Editing a minibinder against a bacterial DUF6527 family protein

A tyrosine on a strand of the target, a bacterial DUF6527 family protein, offers a partner both a backbone to pair with and an aromatic ring to lean against. The starting design is a 67-residue minibinder that sits over this tyrosine. All structures here are modeled, so every effect on binding is a prediction and not a measurement.

Target sequence: MATTLKPKLQFQHVFTTTIPSKLENNTLYISIPYNTVLHKCACGCGEEVSTPLSPTDWKLTYNGESVTLYPSIGNWSYKCRSHYWIREDRIEWADDWSEKQIIESRKLDEQIKKQHRADAENKITIEKNQKKKGLKQFLKDLFK

Starting design: SEEERRRRRSRVFIEIGPEGVRPEAVNVPANPSLRQLLRDMLEAPHLGLSPAMRRRIEALIREQEAQ

Here is the predicted structure of the unmutated complex.
């Protein structure tokens, strides 16, 4: 079970002077006048990532259909520590982060399975208790 | 189709990087994203566009709007 654990592979790009205060997922906001690009981290953690443009930082290339940023984006200050390229509107994960994501996805999946088993066991106990109460009331009605 | 052949002949390459700005657009069908990018570049004084580069970008915008 990993389809919901894989980060989305593609962004849509928006050229705009004013970037909204609340960013949508899977959207790359590009403000040339303010010389920056904003997006929500590709890993899905919800953190906002800023990539300032040239001359000292990221190069932006637009081919008429998609946007490419160079070099890679390393979110080392965030807990996810994600590392990826944005190439032609798609996310290409760096090898070191891709391995970490696989490991984290396995851990999350194991935690979800443990919680589902615990919830199922708790639900069974609750249902048994409800059946006992209903039976007691039913028997009381009969012995009148 | 003829529209597909025309699209194959079109080229767009716009780069904003440490070596400056390189705008190229040839035979490009109307594209709102391209148009907005070109307008945003004219509104960005930090790009340091030469007068010749500004005229080229303005011409590209006019070509986009004429479609």
């Amino acid at each position: 079970m990993a389809t919901t654990l894989k980060p989305k592979l593609q962004f849509q790009h928006v050229f705009t002077t004013t970037i909204p205060s609340k960013l949508e997922n899977n959207t790359l906001y590009i403000s040339i006048p303010y010389n920056t690009v904003l997006h929500k981290c590709a890993c899905g953690c919800g953190e906002e990532v800023s990539t300032p443009l040239s001359p000292t930082d990221w190069k932006l290339t637009y081919n008429g259909e998609s946007v490419t940023l160079y070099p890679s984006i390393g979110n080392w200050s965030y807990k996810c520590r994600s590392h990826y390229w944005i190439r032609e509107d798609r996310i290409e994960w760096a090898d070191d982060w891709s391995e970490k994501q696989i490991i984290e996805s396995r851990k999350l999946d194991e935690q979800i399975k443990k919680q589902h088993r615990a919830d199922a066991e708790n639900k069974i106990t609750i249902e048994k208790n409800q059946k006992k109460k209903g039976l007691k009331q039913f028997l009381k009605d009969l012995f009148k | 189709s003829e529209e597909e052949r025309r699209r194959r002949r079109s080229r767009v390459f716009i780069e904003i990087g440490p070596e400056g700005v390189r705008p190229e657009a040839v035979n490009v069908p109307a594209n709102p994203s391209l148009r907005q990018l070109l307008r945003d570049m004219l509104e960005a004084p930090h790009l340091g566009l030469s007068p010749a580069m500004r005229r080229r970008i303005e011409a590209l915008i006019r070509e986009q709007e004429a479609q």

The binder's first strand runs alongside the target, with backbone hydrogen bonds from binder Ile14 to that tyrosine, Tyr62, and from binder Ile16 to target Leu60. The binder's second helix covers a hydrophobic patch formed by target Phe15, Ile32 and Tyr62, and the loop after it reaches target Pro33 and Asn35. Each mutant is compared with the parent, meaning the best design so far, and all edits are to the binder.

The first mutant is L37V, in the second helix, and predicted affinity falls sharply. In the parent, Leu37 rests against target Phe15, Ile32 and Tyr62, whereas the mutant has no reliable placement on the target. Valine is still hydrophobic, but it is shorter and less suited to a helix, and either property could be responsible.

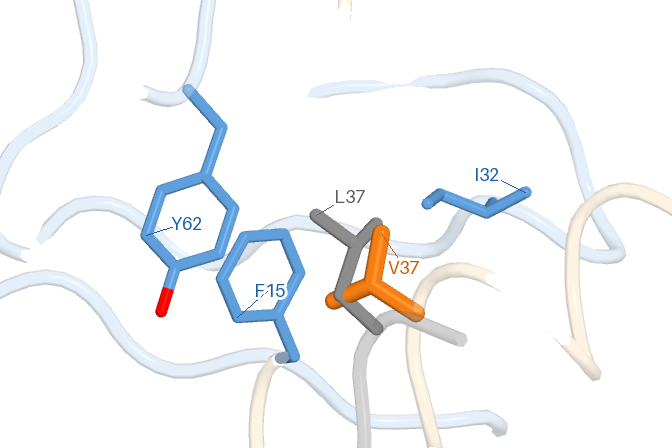
L37V beside target Phe15, Ile32 and Tyr62, with the old side chain in gray, the new one in orange and target residues in blue. Dashes in these pictures mark polar contacts in a single prediction; the description keeps to bonds found in a majority of the models.

Q36R, one position earlier, ranks about level with the parent. Arginine lies against target Phe15 just as glutamine does, and binder Pro18 picks up a contact with target Pro55. The aliphatic stem common to both side chains may be all the ring needs. The edit is not kept.

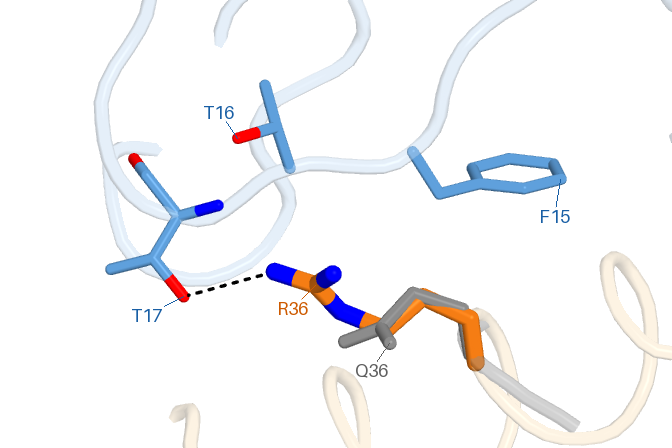
Q36R with target Phe15, Thr16 and Thr17.

The mutant L37I/A44S scores far below the parent. Besides altering the helix's contact with the hydrophobic patch, it adds a hydroxyl to binder Ala44, a loop residue touching target Ile32. No dependable bound structure emerges, and this pair alone cannot show how the loss divides between the edits.

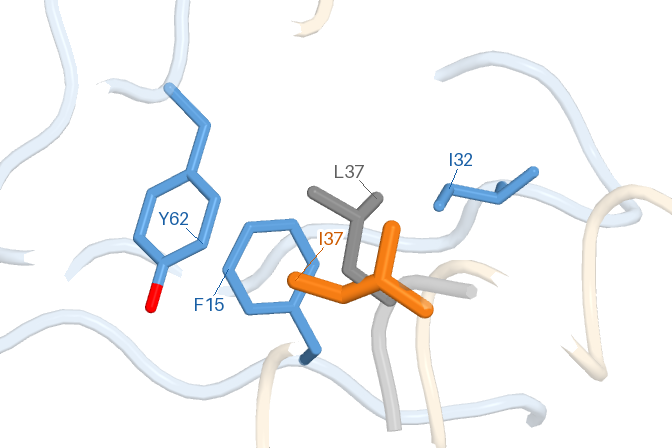
The L37I edit of L37I/A44S, with target Phe15, Ile32 and Tyr62.

L37I by itself also ranks far worse, so the serine is not needed for a large loss. The binding mode is again uncertain. Isoleucine matches leucine in size but branches next to the backbone, as valine does, which suggests that shape matters for seating this helix on target Phe15, Ile32 and Tyr62.

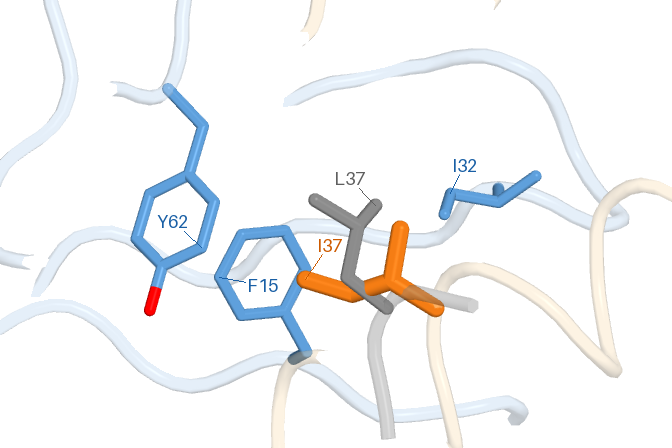
L37I alone, with target Phe15, Ile32 and Tyr62.

F13P/D40L is computed to be strongly unfavorable. In the parent, Phe13 of the first strand touches target Thr61, and Asp40 of the second helix lies against target Ile32 and Pro33. The mutant cannot be placed with confidence. Proline lacks a backbone NH and may distort the pairing strand, while leucine may crowd the target, but neither effect is isolated.

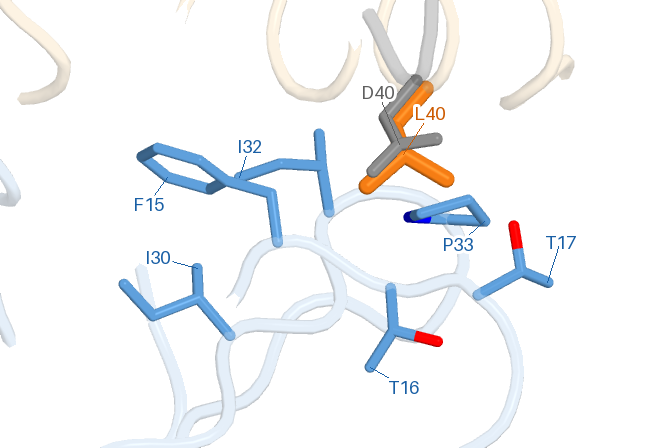
D40L overlaid on the parent's pose, with nearby target residues including Phe15, Ile32 and Pro33.

With D40G/H46Q, predicted affinity rises. Glycine only grazes target Ile32 and Pro33, where aspartate makes fuller contact. In the loop, glutamine preserves histidine's hydrogen bonds to the backbone of target Ile32 and to target Asn35, though it gives up the packing against Pro33. Binder Glu43 now meets that proline and hydrogen-bonds to target Thr17. Removing a carboxylate from a nonpolar surface may help the helix settle, but the gain could come from either edit. Both are carried forward in the new parent.

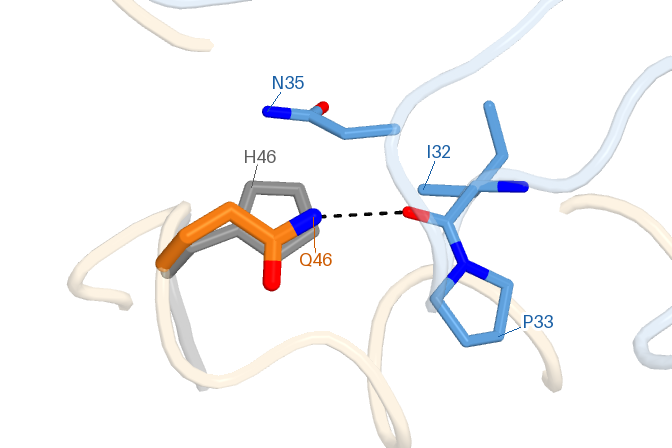
H46Q with target Ile32, Pro33 and Asn35.

V12I/F13D, in the first strand, ranks far worse than this parent. Isoleucine keeps valine's contacts with target Tyr62, Asn63 and Gly64. Aspartate loses phenylalanine's contact with target Thr61 and merely brushes Tyr62, and the hydrogen bond from binder Glu15 to Thr61 also disappears. These changes point toward position 13, although the bulkier isoleucine is not ruled out.

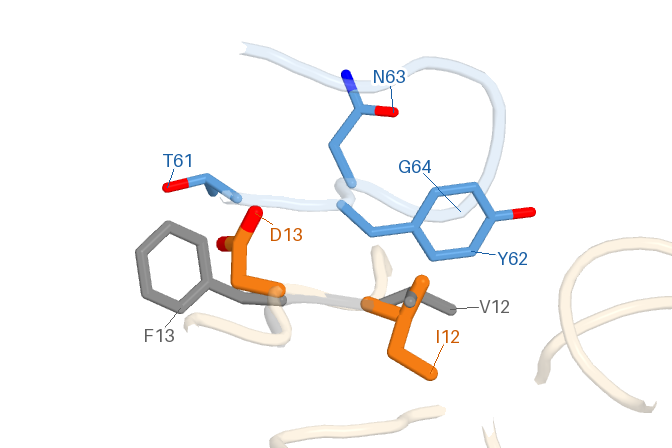
V12I/F13D with target Thr61, Tyr62, Asn63 and Gly64.

E15R/L34F is predicted to destabilize the complex greatly. Binder Glu15 forms a salt bridge with target Lys59 and a hydrogen bond to Thr61; arginine makes neither and brings a positive charge close to the lysine. In the second helix, phenylalanine touches target Tyr62 as leucine does. Binder Phe13 and Ser33 also lose contact with target Thr61 and Phe15, respectively. Charge repulsion is a plausible cause, though the larger ring may contribute.

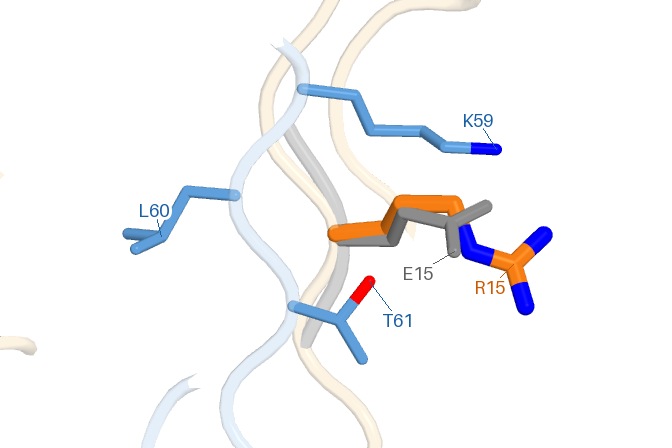
E15R with target Lys59, Leu60 and Thr61.

For L34P, predicted affinity falls steeply. The parent's leucine leans on target Tyr62, and the mutant finds no well-defined position. Proline probably both removes that packing and strains the second helix.

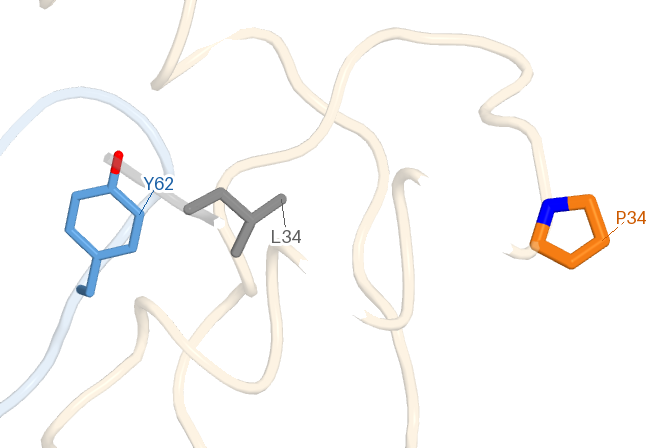
L34P overlaid on the parent's pose, beside target Tyr62.

F13E/L37Q scores far below the parent. The edits put polar groups where hydrophobic side chains meet target Thr61 and the patch of Phe15, Ile32 and Tyr62, and the resulting model is too uncertain to read for contacts. Burying glutamine's amide against that patch is likely costly, but its share cannot be separated from the glutamate's.

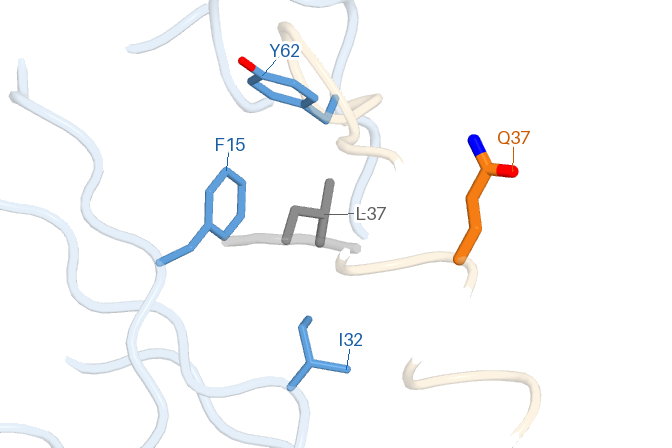
L37Q overlaid on the parent's pose, with target Phe15, Ile32 and Tyr62.

I16V, which trims a carbon from a first-strand side chain, ranks worse. Valine retains the backbone hydrogen bond with target Leu60 and the contact with Ile32. It even adds a contact with target Leu53, while binder Ala44 gains one with target Pro33. The contacts do not explain the decline.

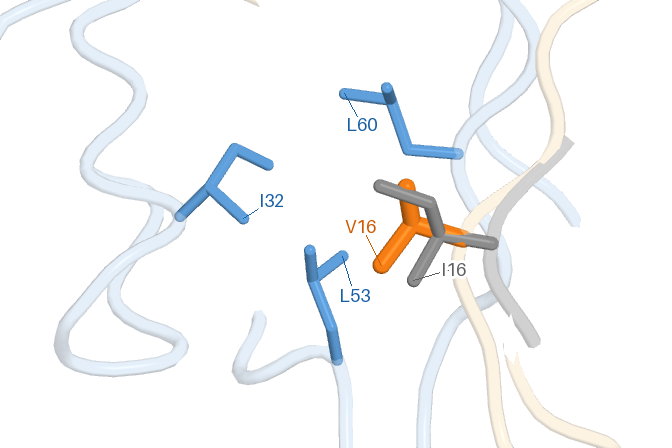
I16V with target Ile32, Leu53 and Leu60.

At the same position, I16T is computed to be highly unfavorable. Threonine keeps the backbone pairing with target Leu60 and adds a hydrogen bond to that residue's backbone, but the packing against target Ile32 is gone. The binder shifts, and its Val12 comes away from target Tyr62, Asn63 and Gly64. Since threonine is close to valine in shape, its polarity is the likely reason for the larger loss.

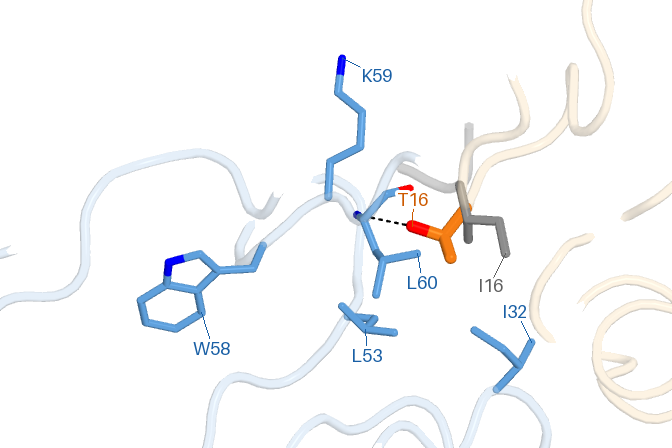
I16T with target Ile32, Leu53, Trp58, Lys59 and Leu60.

I16R/A44V ranks far worse than the parent. Both original residues touch target Ile32, and with both enlarged no trustworthy complex is obtained. A charge in the hydrophobic site at position 16 could account for this, as could crowding at position 44.

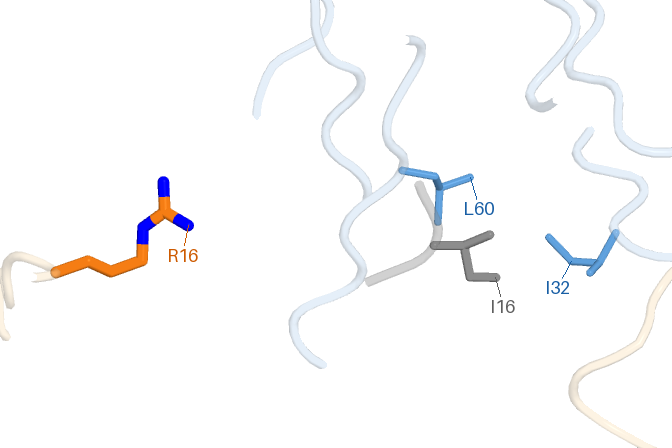
I16R overlaid on the parent's pose, with target Ile32 and Leu60.

The single edit A44R is predicted to destabilize the complex severely. Alanine's methyl group sits against target Ile32, while the arginine mutant has no settled binding mode. This loop position seems to have little tolerance for a long, charged side chain.

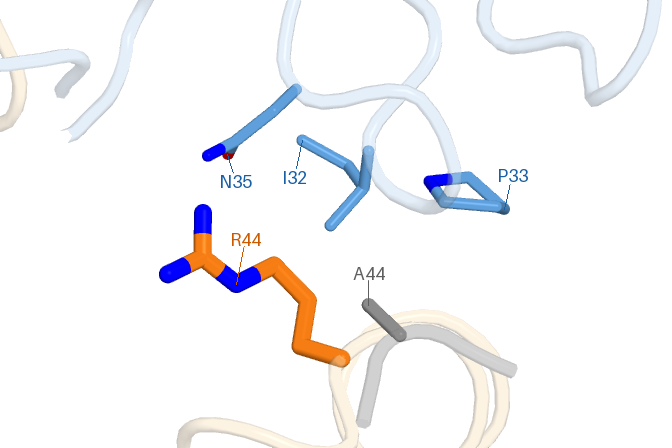
A44R overlaid on the parent's pose, with target Ile32, Pro33 and Asn35.

P23L, in the binder's second strand, scores above the parent. Neither proline nor leucine makes lasting contact with the target, so direct contacts offer no explanation. Leucine restores a backbone NH and suits a strand better, which may steady the sheet that presents the first strand. The edit is carried forward.

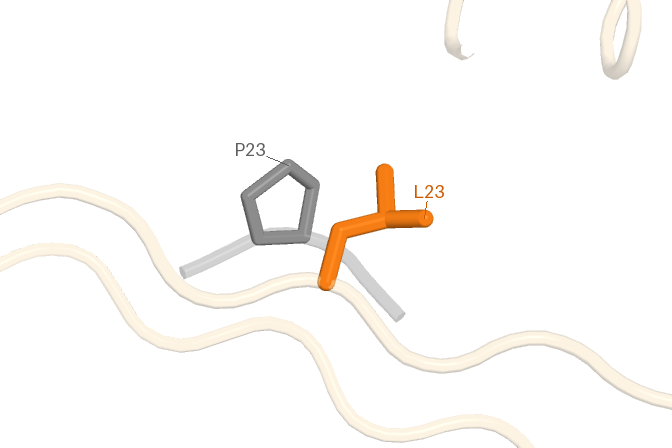
P23L in the binder, with no target residue near enough to be drawn.

With L37V/M41Q, predicted affinity falls far below that of the new parent. Binder Leu37 covers the hydrophobic patch, while Met41, a helical turn later, only skims target Ile32. The mutant's placement is unreliable. L37V alone causes a large loss in the starting design and may suffice here, leaving the effect of M41Q unknown.

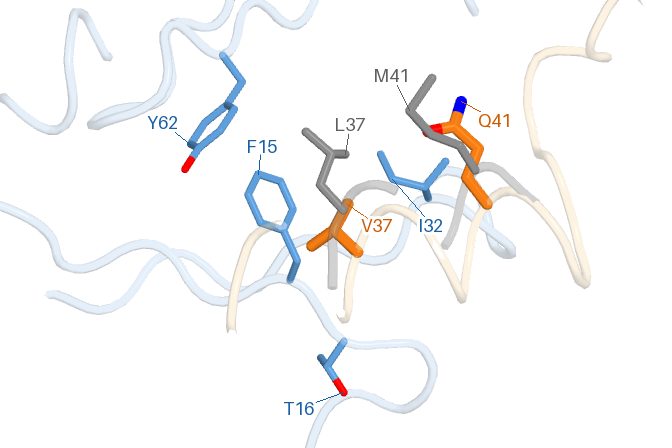
L37V/M41Q overlaid on the parent's pose, with target Phe15, Thr16, Ile32 and Tyr62.

The best design overall carries P23L/D40G/H46Q. It ranks far better than the start, and its interface is modeled with confidence.

Final design: SEEERRRRRSRVFIEIGPEGVRLEAVNVPANPSLRQLLRGMLEAPQLGLSPAMRRRIEALIREQEAQ

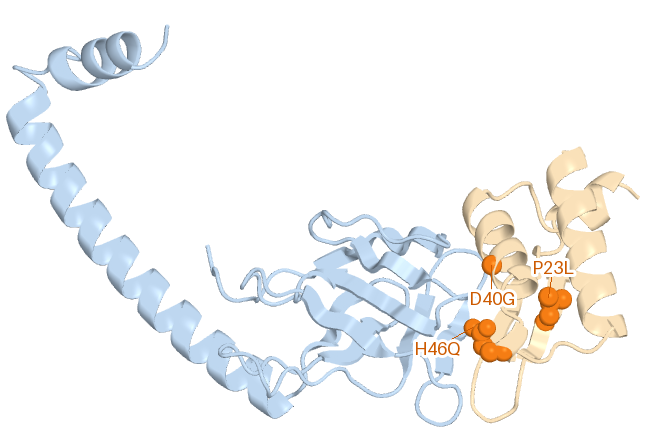
The whole final complex, with the target in pale blue, the binder in pale orange and the changes P23L/D40G/H46Q as orange spheres.

For this target, the predictions favor a binder that pairs a strand with the backbone of target Leu60 and Tyr62, here through Ile16 and Ile14, and covers the neighboring hydrophobic patch with well-fitted side chains. The clearest preferences are leucine at binder position 37, against target Phe15, Ile32 and Tyr62, and isoleucine at position 16, against Ile32. Binder Val12, Leu34 and the small Ala44 extend this nonpolar surface. Phenylalanine at position 13 and glutamate at 15, facing target Thr61 and Lys59, also appear preferred, though that evidence comes from paired edits.

At the rim, binder position 36 accepts glutamine or arginine. Gly40 and Gln46 are favored as a pair, with binder Gln46 hydrogen-bonding to target Asn35 and the nearby backbone, and binder Glu43 to target Thr17. Away from the interface, leucine is favored over proline at position 23. The predictions argue against valine or isoleucine at 37, a smaller or polar residue at 16, proline at 34 and arginine at 44, and, more tentatively, against an acidic residue at 13 or a positive charge beside target Lys59.